# Designing a minibinder for UPF0336 protein SLAV_16095

The target is UPF0336 protein SLAV_16095, or possibly one domain of it. Its site comprises a stretch of β-strand with neighboring helices and loops.

Target sequence: MALDQTFVGRTYPPTEPYEVGREKIREFAVAVGDENPVYTDPEAAKAFGHQDVIAPPTFVFAITFAAAGQVVEDPQLGLDYSRVVHGDQKFAYVRPVRAGDRLTVTSTIEAVKSLAGNDIIDIRGEVHDESGEHVVTAWTKLVSRAPEEA

Starting binder, 67 residues: GKKPLYTLTITNDDKYVTARFFDEDDKLLSEIKLDKNGKVVSKKYPKPPYTGIKAILTPDGELVLIN

Predicted starting complex, target first:
Amino acid sequence: MALDQTFVGRTYPPTEPYEVGREKIREFAVAVGDENPVYTDPEAAKAFGHQDVIAPPTFVFAITFAAAGQVVEDPQLGLDYSRVVHGDQKFAYVRPVRAGDRLTVTSTIEAVKSLAGNDIIDIRGEVHDESGEHVVTAWTKLVSRAPEEA
Amino acid sequence: GKKPLYTLTITNDDKYVTARFFDEDDKLLSEIKLDKNGKVVSKKYPKPPYTGIKAILTPDGELVLIN
């Protein structure tokens, strides 16, 4: 069944809170090879005006992409996980993620499009801290490829 | 709501993966372009504070910052 425009605007429950830890940030920064001291040294981060070490800009992808899984797994969409591929990604930051943040992601289907039998799904993930302040918005484009003839 | 402090975009085409950072006025802060083998084919760092930041989408679907 091709994706219907009526899915646009569907909003999924917020994820369980994710607590951002200094050591997880350090591990990520090392893994990506970014030596900026704001990721590992609280005094360096404070010198730039941050409350604590901040996370590299792509750190939040893990939680926003996991949240986008709610869309892929929605039985009403009828998507086949084996046919879904990740397309473009965008993040717009209100502020950096920092150590001590407790983050939830609320995902909304922003657009659906069918093209040559493939379904294209744009998912907006809103990331909030535990006080309810907006931290970052993620846009994740997924492509669900048409099945081969049975 | 709020106007973003910065925006990161990652785009893929037939030949390249391109990561771009923009400030709150949509001015380019940095751009890293990689070929499909992960080799950097161009870099632009017009102005700090995000110098040296680059990002790629891994085959596993993770976005990774690389220098």
């Amino acid at each position: 069944m091709a994706l219907d425009q009526t899915f646009v605007g569907r909003t999924y429950p917020p994820t369980e809170p994710y607590e951002v830890g200094r050591e997880k940030i350090r591990e990520f920064a090392v893994a990506v090879g970014d030596e900026n001291p704001v990721y590992t040294d609280p005094e360096a981060a404070k010198a730039f005006g941050h409350q604590d070490v901040i996370a590299p800009p792509t750190f939040v992808f893990a939680i926003t992409f996991a949240a986008a899984g709610q869309v892929v797994e929605d039985p009403q969409l009828g998507l086949d996980y084996s046919r879904v591929v990740h397309g473009d990604q965008k993040f717009a930051y209100v502020r950096p993620v920092r150590a001590g943040d407790r983050l939830t992601v609320t995902s909304t289907i922003e657009a659906v499009k069918s093209l040559a039998g493939n379904d294209i799904i744009d998912i907006r993930g809103e990331v909030h801290d535990e006080s309810g302040e907006h931290v970052v918005t993620a846009w994740t484009k997924l492509v669900s490829r048409a099945p081969e003839e049975a | 709501g709020k106007k973003p402090l910065y925006t990161l975009t990652i785009t893929n085409d037939d030949k390249y993966v391109t990561a771009r950072f923009f400030d709150e006025d949509d001015k380019l802060l940095s751009e890293i372009k990689l070929d499909k083998n992960g080799k950097v084919v161009s870099k632009k760092y017009p102005k700090p504070p995000y110098t040296g930041i680059k990002a790629i989408l891994t085959p596993d679907g993770e976005l990774v910052l690389i220098n």

All structures and binding outcomes here come from computation, not experiment. Each round mutates the current lead, the best binder so far.

## 1. What does leucine 8 to tryptophan do?

Leu8, in the binder's first strand, pairs backbones with target Phe91 and packs against it. Predicted affinity is lower, and no reliable bound arrangement emerges. The indole may be too bulky here.

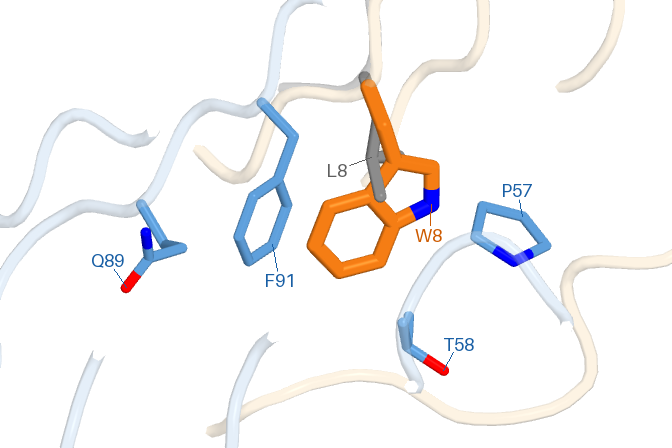
Leucine 8 (old side chain, gray) to tryptophan (new, orange), with target Pro57, Thr58, Gln89 and Phe91 (blue). Here and below, any dashes link polar atoms that lie close in one sampled model; the text counts only contacts that most of the models share.

## 2. How does lysine 2 to histidine fare?

This loop lysine touches target Val94 and forms a salt bridge with Glu133. Computed binding is about the same. Histidine keeps neither contact, suggesting that both are dispensable.

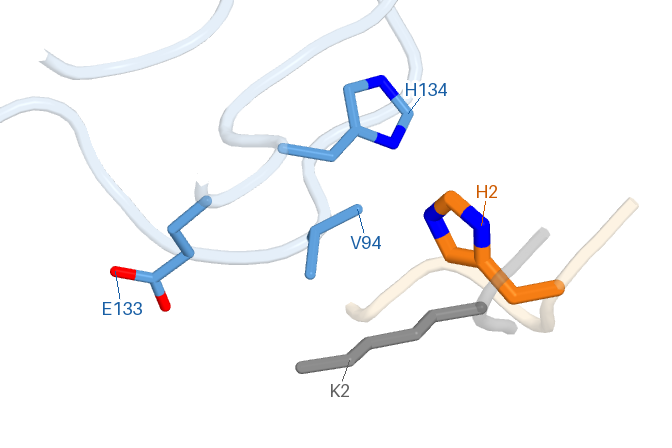
Lysine 2 to histidine, with target Val94, Glu133 and His134.

## 3. What follows from phenylalanine 21 to arginine?

The binder's second strand rests Phe21 against target Pro57. Predicted affinity holds steady. Arginine finds no lasting partner, so the ring's contact probably contributes little.

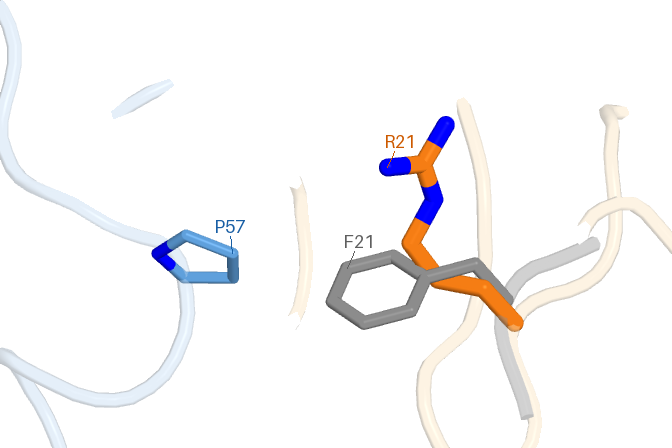
Phenylalanine 21 to arginine, beside target Pro57.

## 4. What about leucine 5 to phenylalanine?

Binder Leu5, in the first strand, pairs backbones with target Tyr93 and touches Val94. Computed binding hardly moves, and the starting design remains the lead. The ring keeps both contacts and also reaches target Pro96, apparently to little effect.

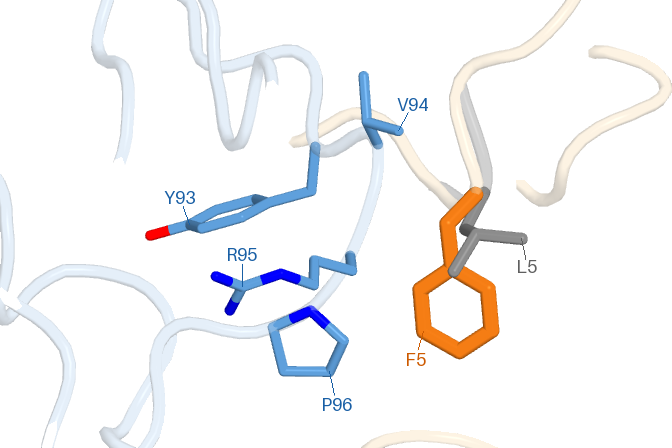
Leucine 5 to phenylalanine, with target Tyr93, Val94 and Pro96.

## 5. What does leucine 57 to isoleucine do?

Leu57, in the binder's fifth strand, leans on target His86. The mutation is predicted to stabilize the complex and is kept. Isoleucine touches target Phe61, His86 and Gln89. Its β-branched shape, which suits strands, may fit better here.

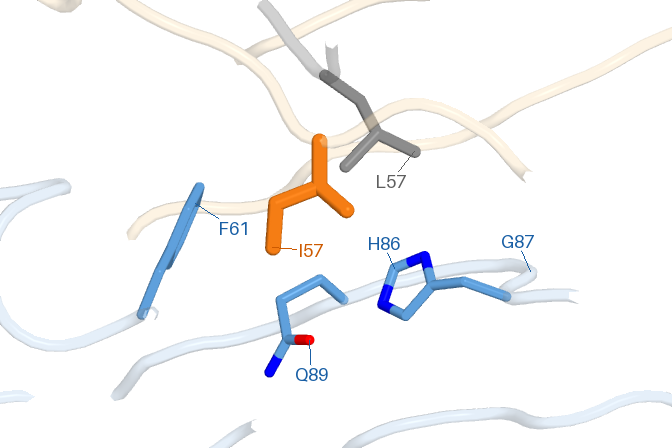
Leucine 57 to isoleucine, among target Phe61, His86 and Gln89.

## 6. How does asparagine 12 to phenylalanine fare?

This first-strand asparagine hydrogen-bonds to the backbone of target Gly87, while its own backbone bonds to Asp88. Computed binding goes down. Phenylalanine touches both but keeps only the Asp88 bond; in this lead, packing seemingly fails to repay the loss.

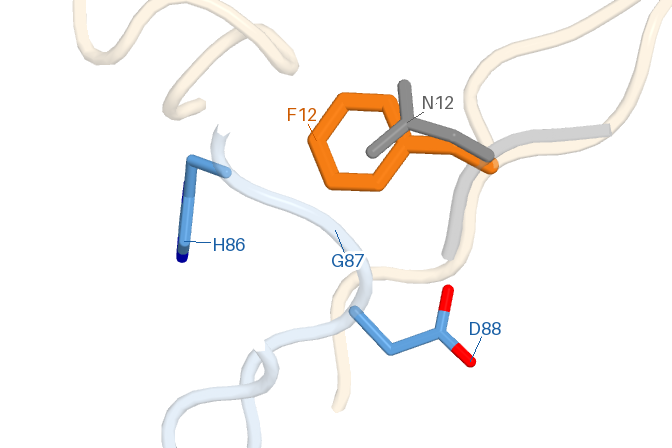
Asparagine 12 to phenylalanine, with target His86, Gly87 and Asp88.

## 7. What follows from alanine 55 to glycine?

Binder Ala55, in the fifth strand, sits against target Val32. Predicted affinity is lower. Glycine only grazes Val32 and Thr58. Binder Lys54 gains target Gly33, but contacts with target Phe28, Gln89 and Ala92 are lost. Removing the methyl may loosen the strand.

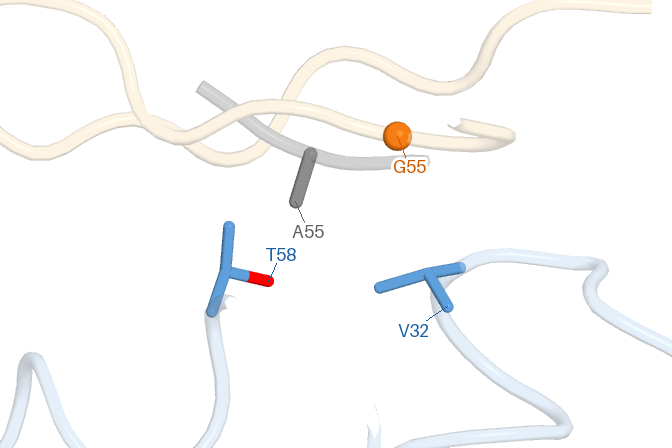
Alanine 55 to glycine, near target Val32 and Thr58.

## 8. What about lysine 54 to histidine?

This loop lysine lies against target Val32 and Asp34. Computed binding is essentially unchanged, so the lead stands. Histidine touches the same residues and appears to do the same job.

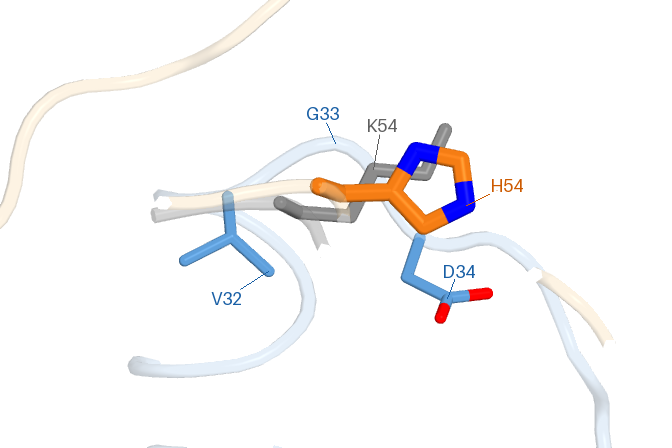
Lysine 54 to histidine, with target Val32, Gly33 and Asp34.

## 9. What does tyrosine 6 to leucine do?

Binder Tyr6, in the first strand, pairs backbones with target Tyr93 and nestles against it and Pro96. Predicted affinity is far lower. The binder can no longer be placed with confidence, suggesting that the aromatic ring anchors the strand.

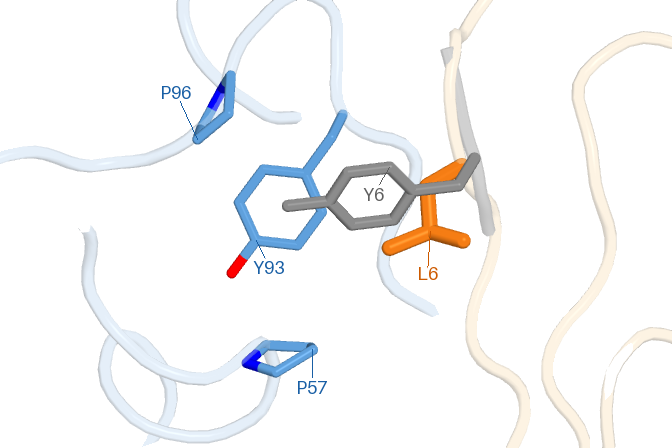
Tyrosine 6 to leucine, among target Pro57, Tyr93 and Pro96.

## 10. How do phenylalanine 21 to methionine, threonine 51 to isoleucine, lysine 54 to histidine and proline 59 to lysine fare together?

Binder Phe21 touches target Pro57. In the binder's loops, Thr51 brushes target Asp34 and Asn36, Lys54 meets target Val32 and Asp34, and Pro59 pairs backbones with target His86. Computed binding goes up, and all four mutations carry forward.

Met21 and Lys59 preserve the earlier contacts, Ile51 settles against target Ile54 and Pro57, and His54 adds a hydrogen bond to target Asp34. The new packing and bond may help, but no single mutation can be credited.

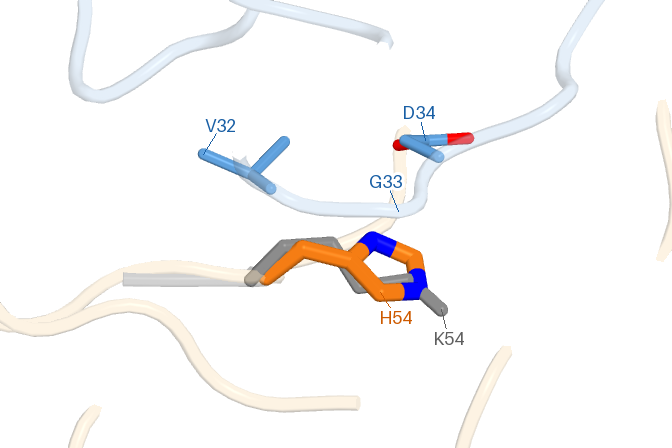
Lysine 54 to histidine, beside target Val32, Gly33 and Asp34.

## 11. What follows from isoleucine 10 to leucine?

This first-strand isoleucine pairs backbones with target Gln89. The mutation is predicted to destabilize the complex. Leucine keeps the pairing and adds packing against target Gln89 and Phe91, while binder Pro49 leaves target Phe48. Losing β-branching may outweigh the added packing.

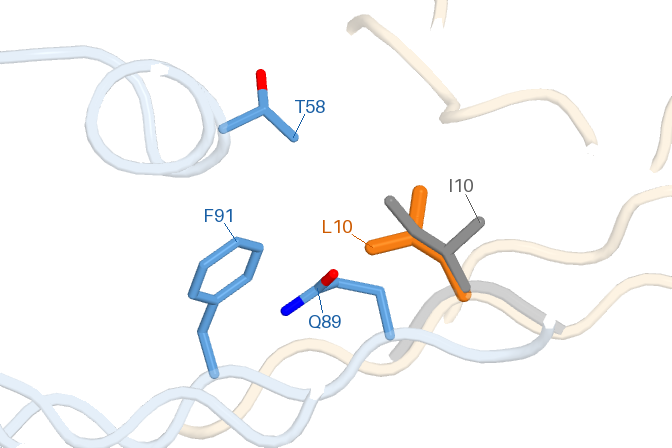
Isoleucine 10 to leucine, with target Thr58, Gln89 and Phe91.

## 12. What does asparagine 12 to phenylalanine do in the current lead?

Binder Asn12 still hydrogen-bonds to target Gly87 and Asp88. Predicted affinity is higher, and the mutation is kept. Phe12 rests on Gly87 and retains the Asp88 backbone bond.

Elsewhere, the binder's Pro48–Tyr50 loop gains packing and a backbone hydrogen bond with target Asn36, plus contact with target Phe48. Binder Lys2 leaves target Val94, and His54 loses its hydrogen bond. The reversal from round 6 suggests that the round 10 mutations change how the ring is accommodated.

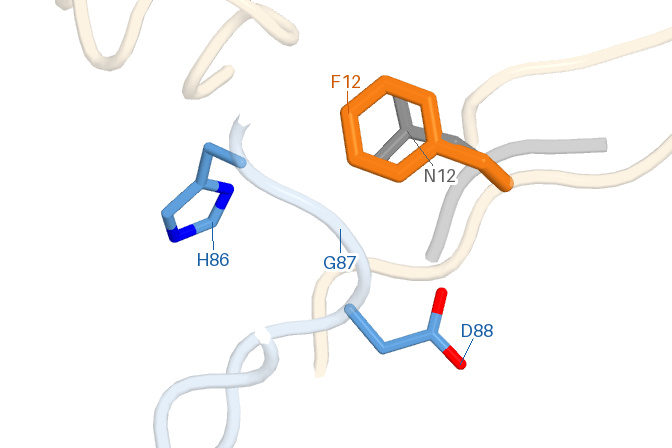
Asparagine 12 to phenylalanine, beside target His86, Gly87 and Asp88.

## 13. What about threonine 7 to methionine?

This first-strand threonine touches target Ala92. Computed binding stays level, and threonine remains. Methionine also reaches target Lys90, perhaps offset by packing lost elsewhere at target His86 and Thr58.

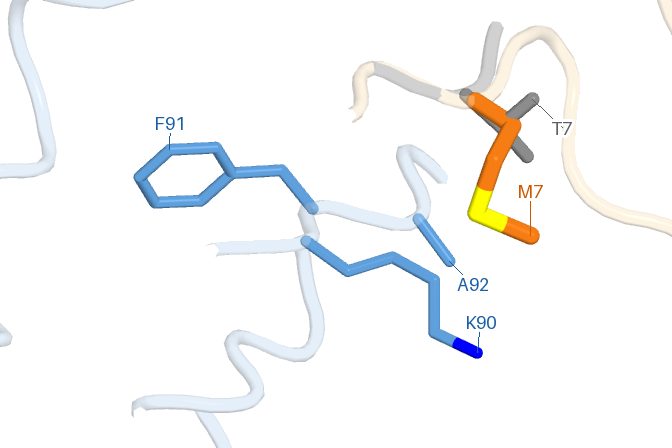
Threonine 7 to methionine, with target Lys90, Phe91 and Ala92.

## 14. What does leucine 5 to phenylalanine do in the current lead?

Binder Leu5 now touches target Pro96 while pairing with Tyr93. Predicted affinity is again similar, so leucine stays. The ring makes the same contacts, suggesting that the backbone matters most here.

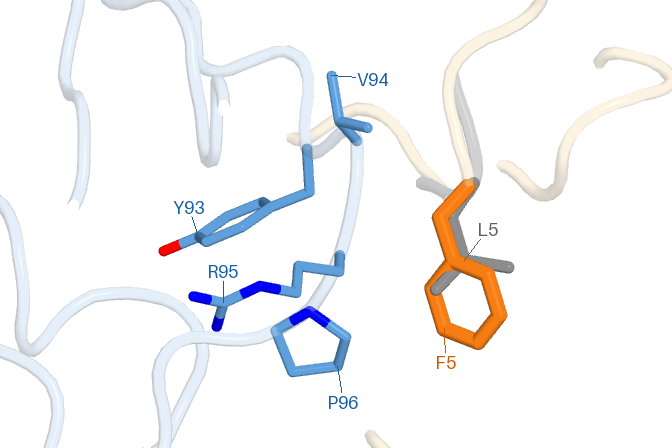
Leucine 5 to phenylalanine, beside target Tyr93, Val94 and Pro96.

## 15. How does threonine 58 to lysine fare?

This fifth-strand threonine only skims target His86. Computed binding goes down. Lysine reaches target Phe65, and contacts form elsewhere with target Lys90 and Val32. However, binder Leu5 leaves target Pro96, and binder Pro48 and Pro49 release target Asn36, possibly a greater cost.

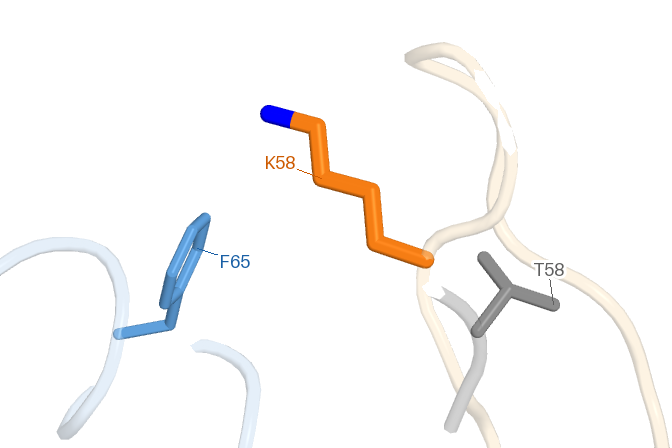
Threonine 58 to lysine, near target Phe65.

## 16. What follows from leucine 65 to proline?

Leu65, in the binder's sixth strand, touches target Val32. The mutation is predicted to stabilize the complex and joins the lead. Proline meets both target Ala31 and Val32, although binder Ala55 eases off Val32. The compact, rigid ring may suit this helix surface.

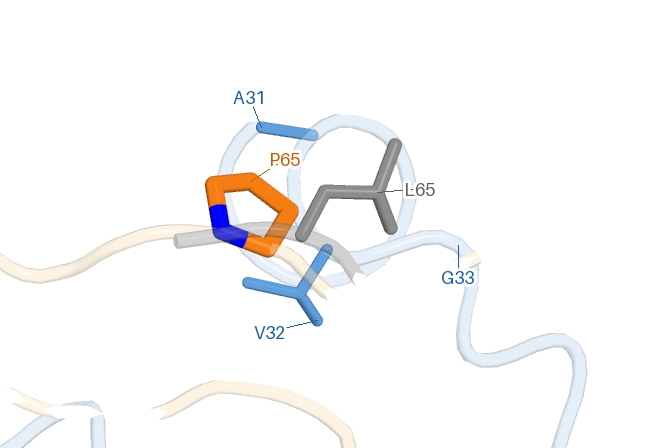
Leucine 65 to proline, with target Ala31, Val32 and Gly33.

## 17. What do threonine 9 to asparagine, isoleucine 53 to serine, isoleucine 57 to methionine and lysine 59 to alanine do together?

First-strand Thr9 touches target Lys90, loop residue Ile53 touches target Thr58, and Ile57 meets target Phe61 and His86. Binder Lys59 pairs backbones with His86. Predicted affinity is much lower.

The binder shifts, gaining contacts at target Val94 and Asp88 but losing others at Pro96 and Asn36. Asn9 keeps its partner, Ser53 merely brushes target Asp34, and Met57 and Ala59 make no lasting contact. Lost hydrophobic packing is a plausible cause, though the mutations' effects cannot be separated.

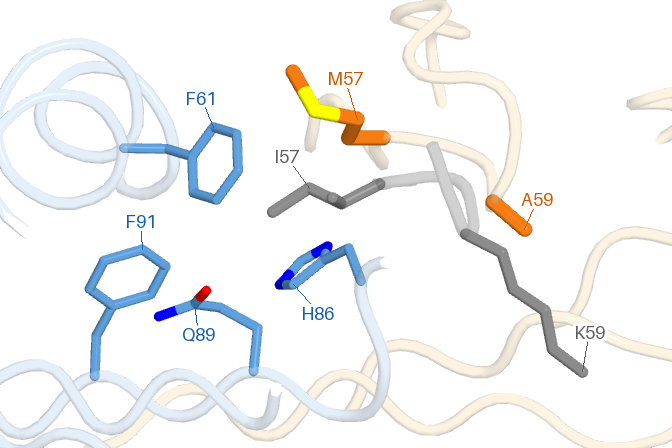
Isoleucine 57 to methionine and lysine 59 to alanine, with target Phe61, His86, Gln89 and Phe91.

## 18. How do tyrosine 6 to phenylalanine, leucine 8 to tyrosine, alanine 55 to glycine and lysine 59 to glutamate fare together?

Binder Tyr6, Leu8 and Lys59 pair backbones with target Tyr93, Phe91 and His86, respectively. Leu8 also touches target Pro57, and Ala55 grazes target Val32 and Thr58. Computed binding goes down sharply.

Phe6 and Tyr8 keep their contacts, with Tyr8 adding target Thr58, but Gly55 and Glu59 disengage. Elsewhere, packing appears at target Val94 and Asp88 and vanishes at Asn36 and His86. Releasing His86 may contribute, as may Gly55, which is unfavorable alone in round 7.

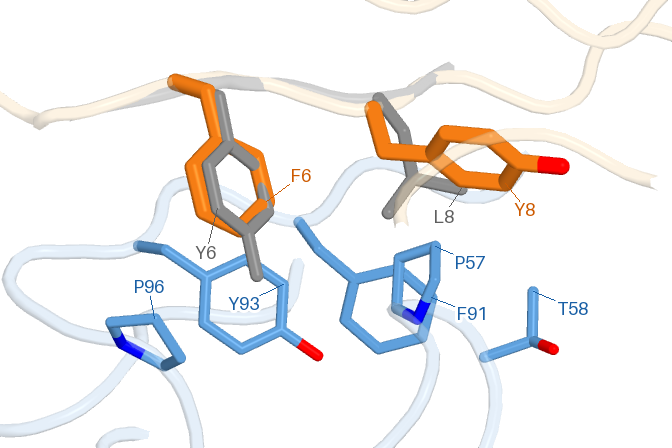
Leucine 8 to tyrosine and tyrosine 6 to phenylalanine, with target Pro57, Thr58, Phe91 and Tyr93.

## 19. What about isoleucine 57 to leucine?

Binder Ile57 lies against target Phe61 and His86. The mutation is predicted to destabilize the complex greatly. Leucine keeps both partners and adds target Gln89, so local contacts do not explain the drop. Elsewhere, contacts form at target Val94, Asp34 and Val32, but binder Ile10 stops packing against Gln89, and binder Pro48 and Tyr50 release target Asn36. Branching may influence how the whole binder sits.

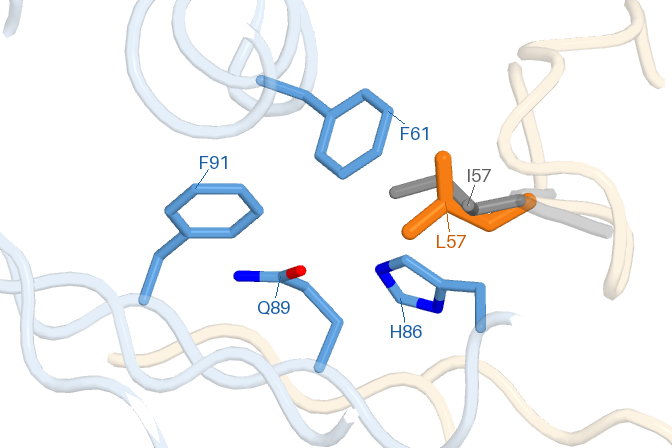
Isoleucine 57 to leucine, among target Phe61, His86 and Gln89.

## What the target wants

The best design is the round 16 lead, with far higher predicted affinity than the start. It carries Phe12, Met21, Ile51, His54, Ile57, Lys59 and Pro65.

Final binder: GKKPLYTLTITFDDKYVTARMFDEDDKLLSEIKLDKNGKVVSKKYPKPPYIGIHAIITKDGELVPIN

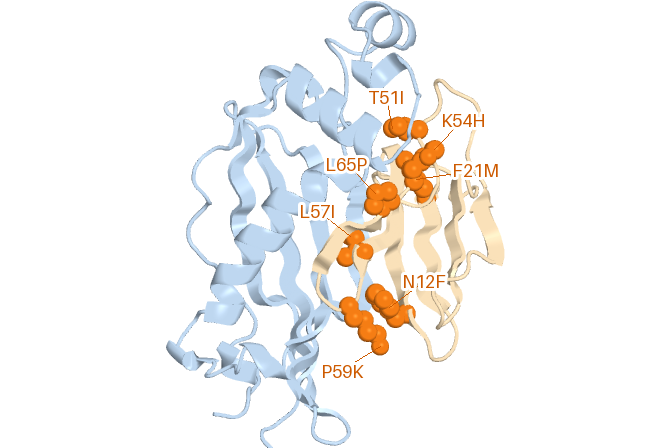
The final complex, with the target pale blue, the binder pale orange and mutated side chains as orange spheres.

The predictions favor a binder strand, residues 5–12, hydrogen-bonded along target Asp88 to Tyr93. It does best with aromatic Tyr6 against target Tyr93, medium-sized Leu8 against target Pro57 and Phe91, and β-branched Ile10. Phe12 helps only in the later background, while binder positions 2, 5, 7 and 21 tolerate the substitutions tried.

Beside that strand, the predictions favor β-branched Ile57 against target Phe61 and His86, and compact Pro65 against target Ala31 and Val32. Backbone bonds to target His86 and Asn36, and hydrophobic residues at binder positions 51 and 53, accompany the best design, though their separate worth is untested.

The predictions argue against leucine at binder positions 6, 10 and 57, tryptophan at 8, glycine at 55 and lysine at 58, even where the new side chain touches more of the target.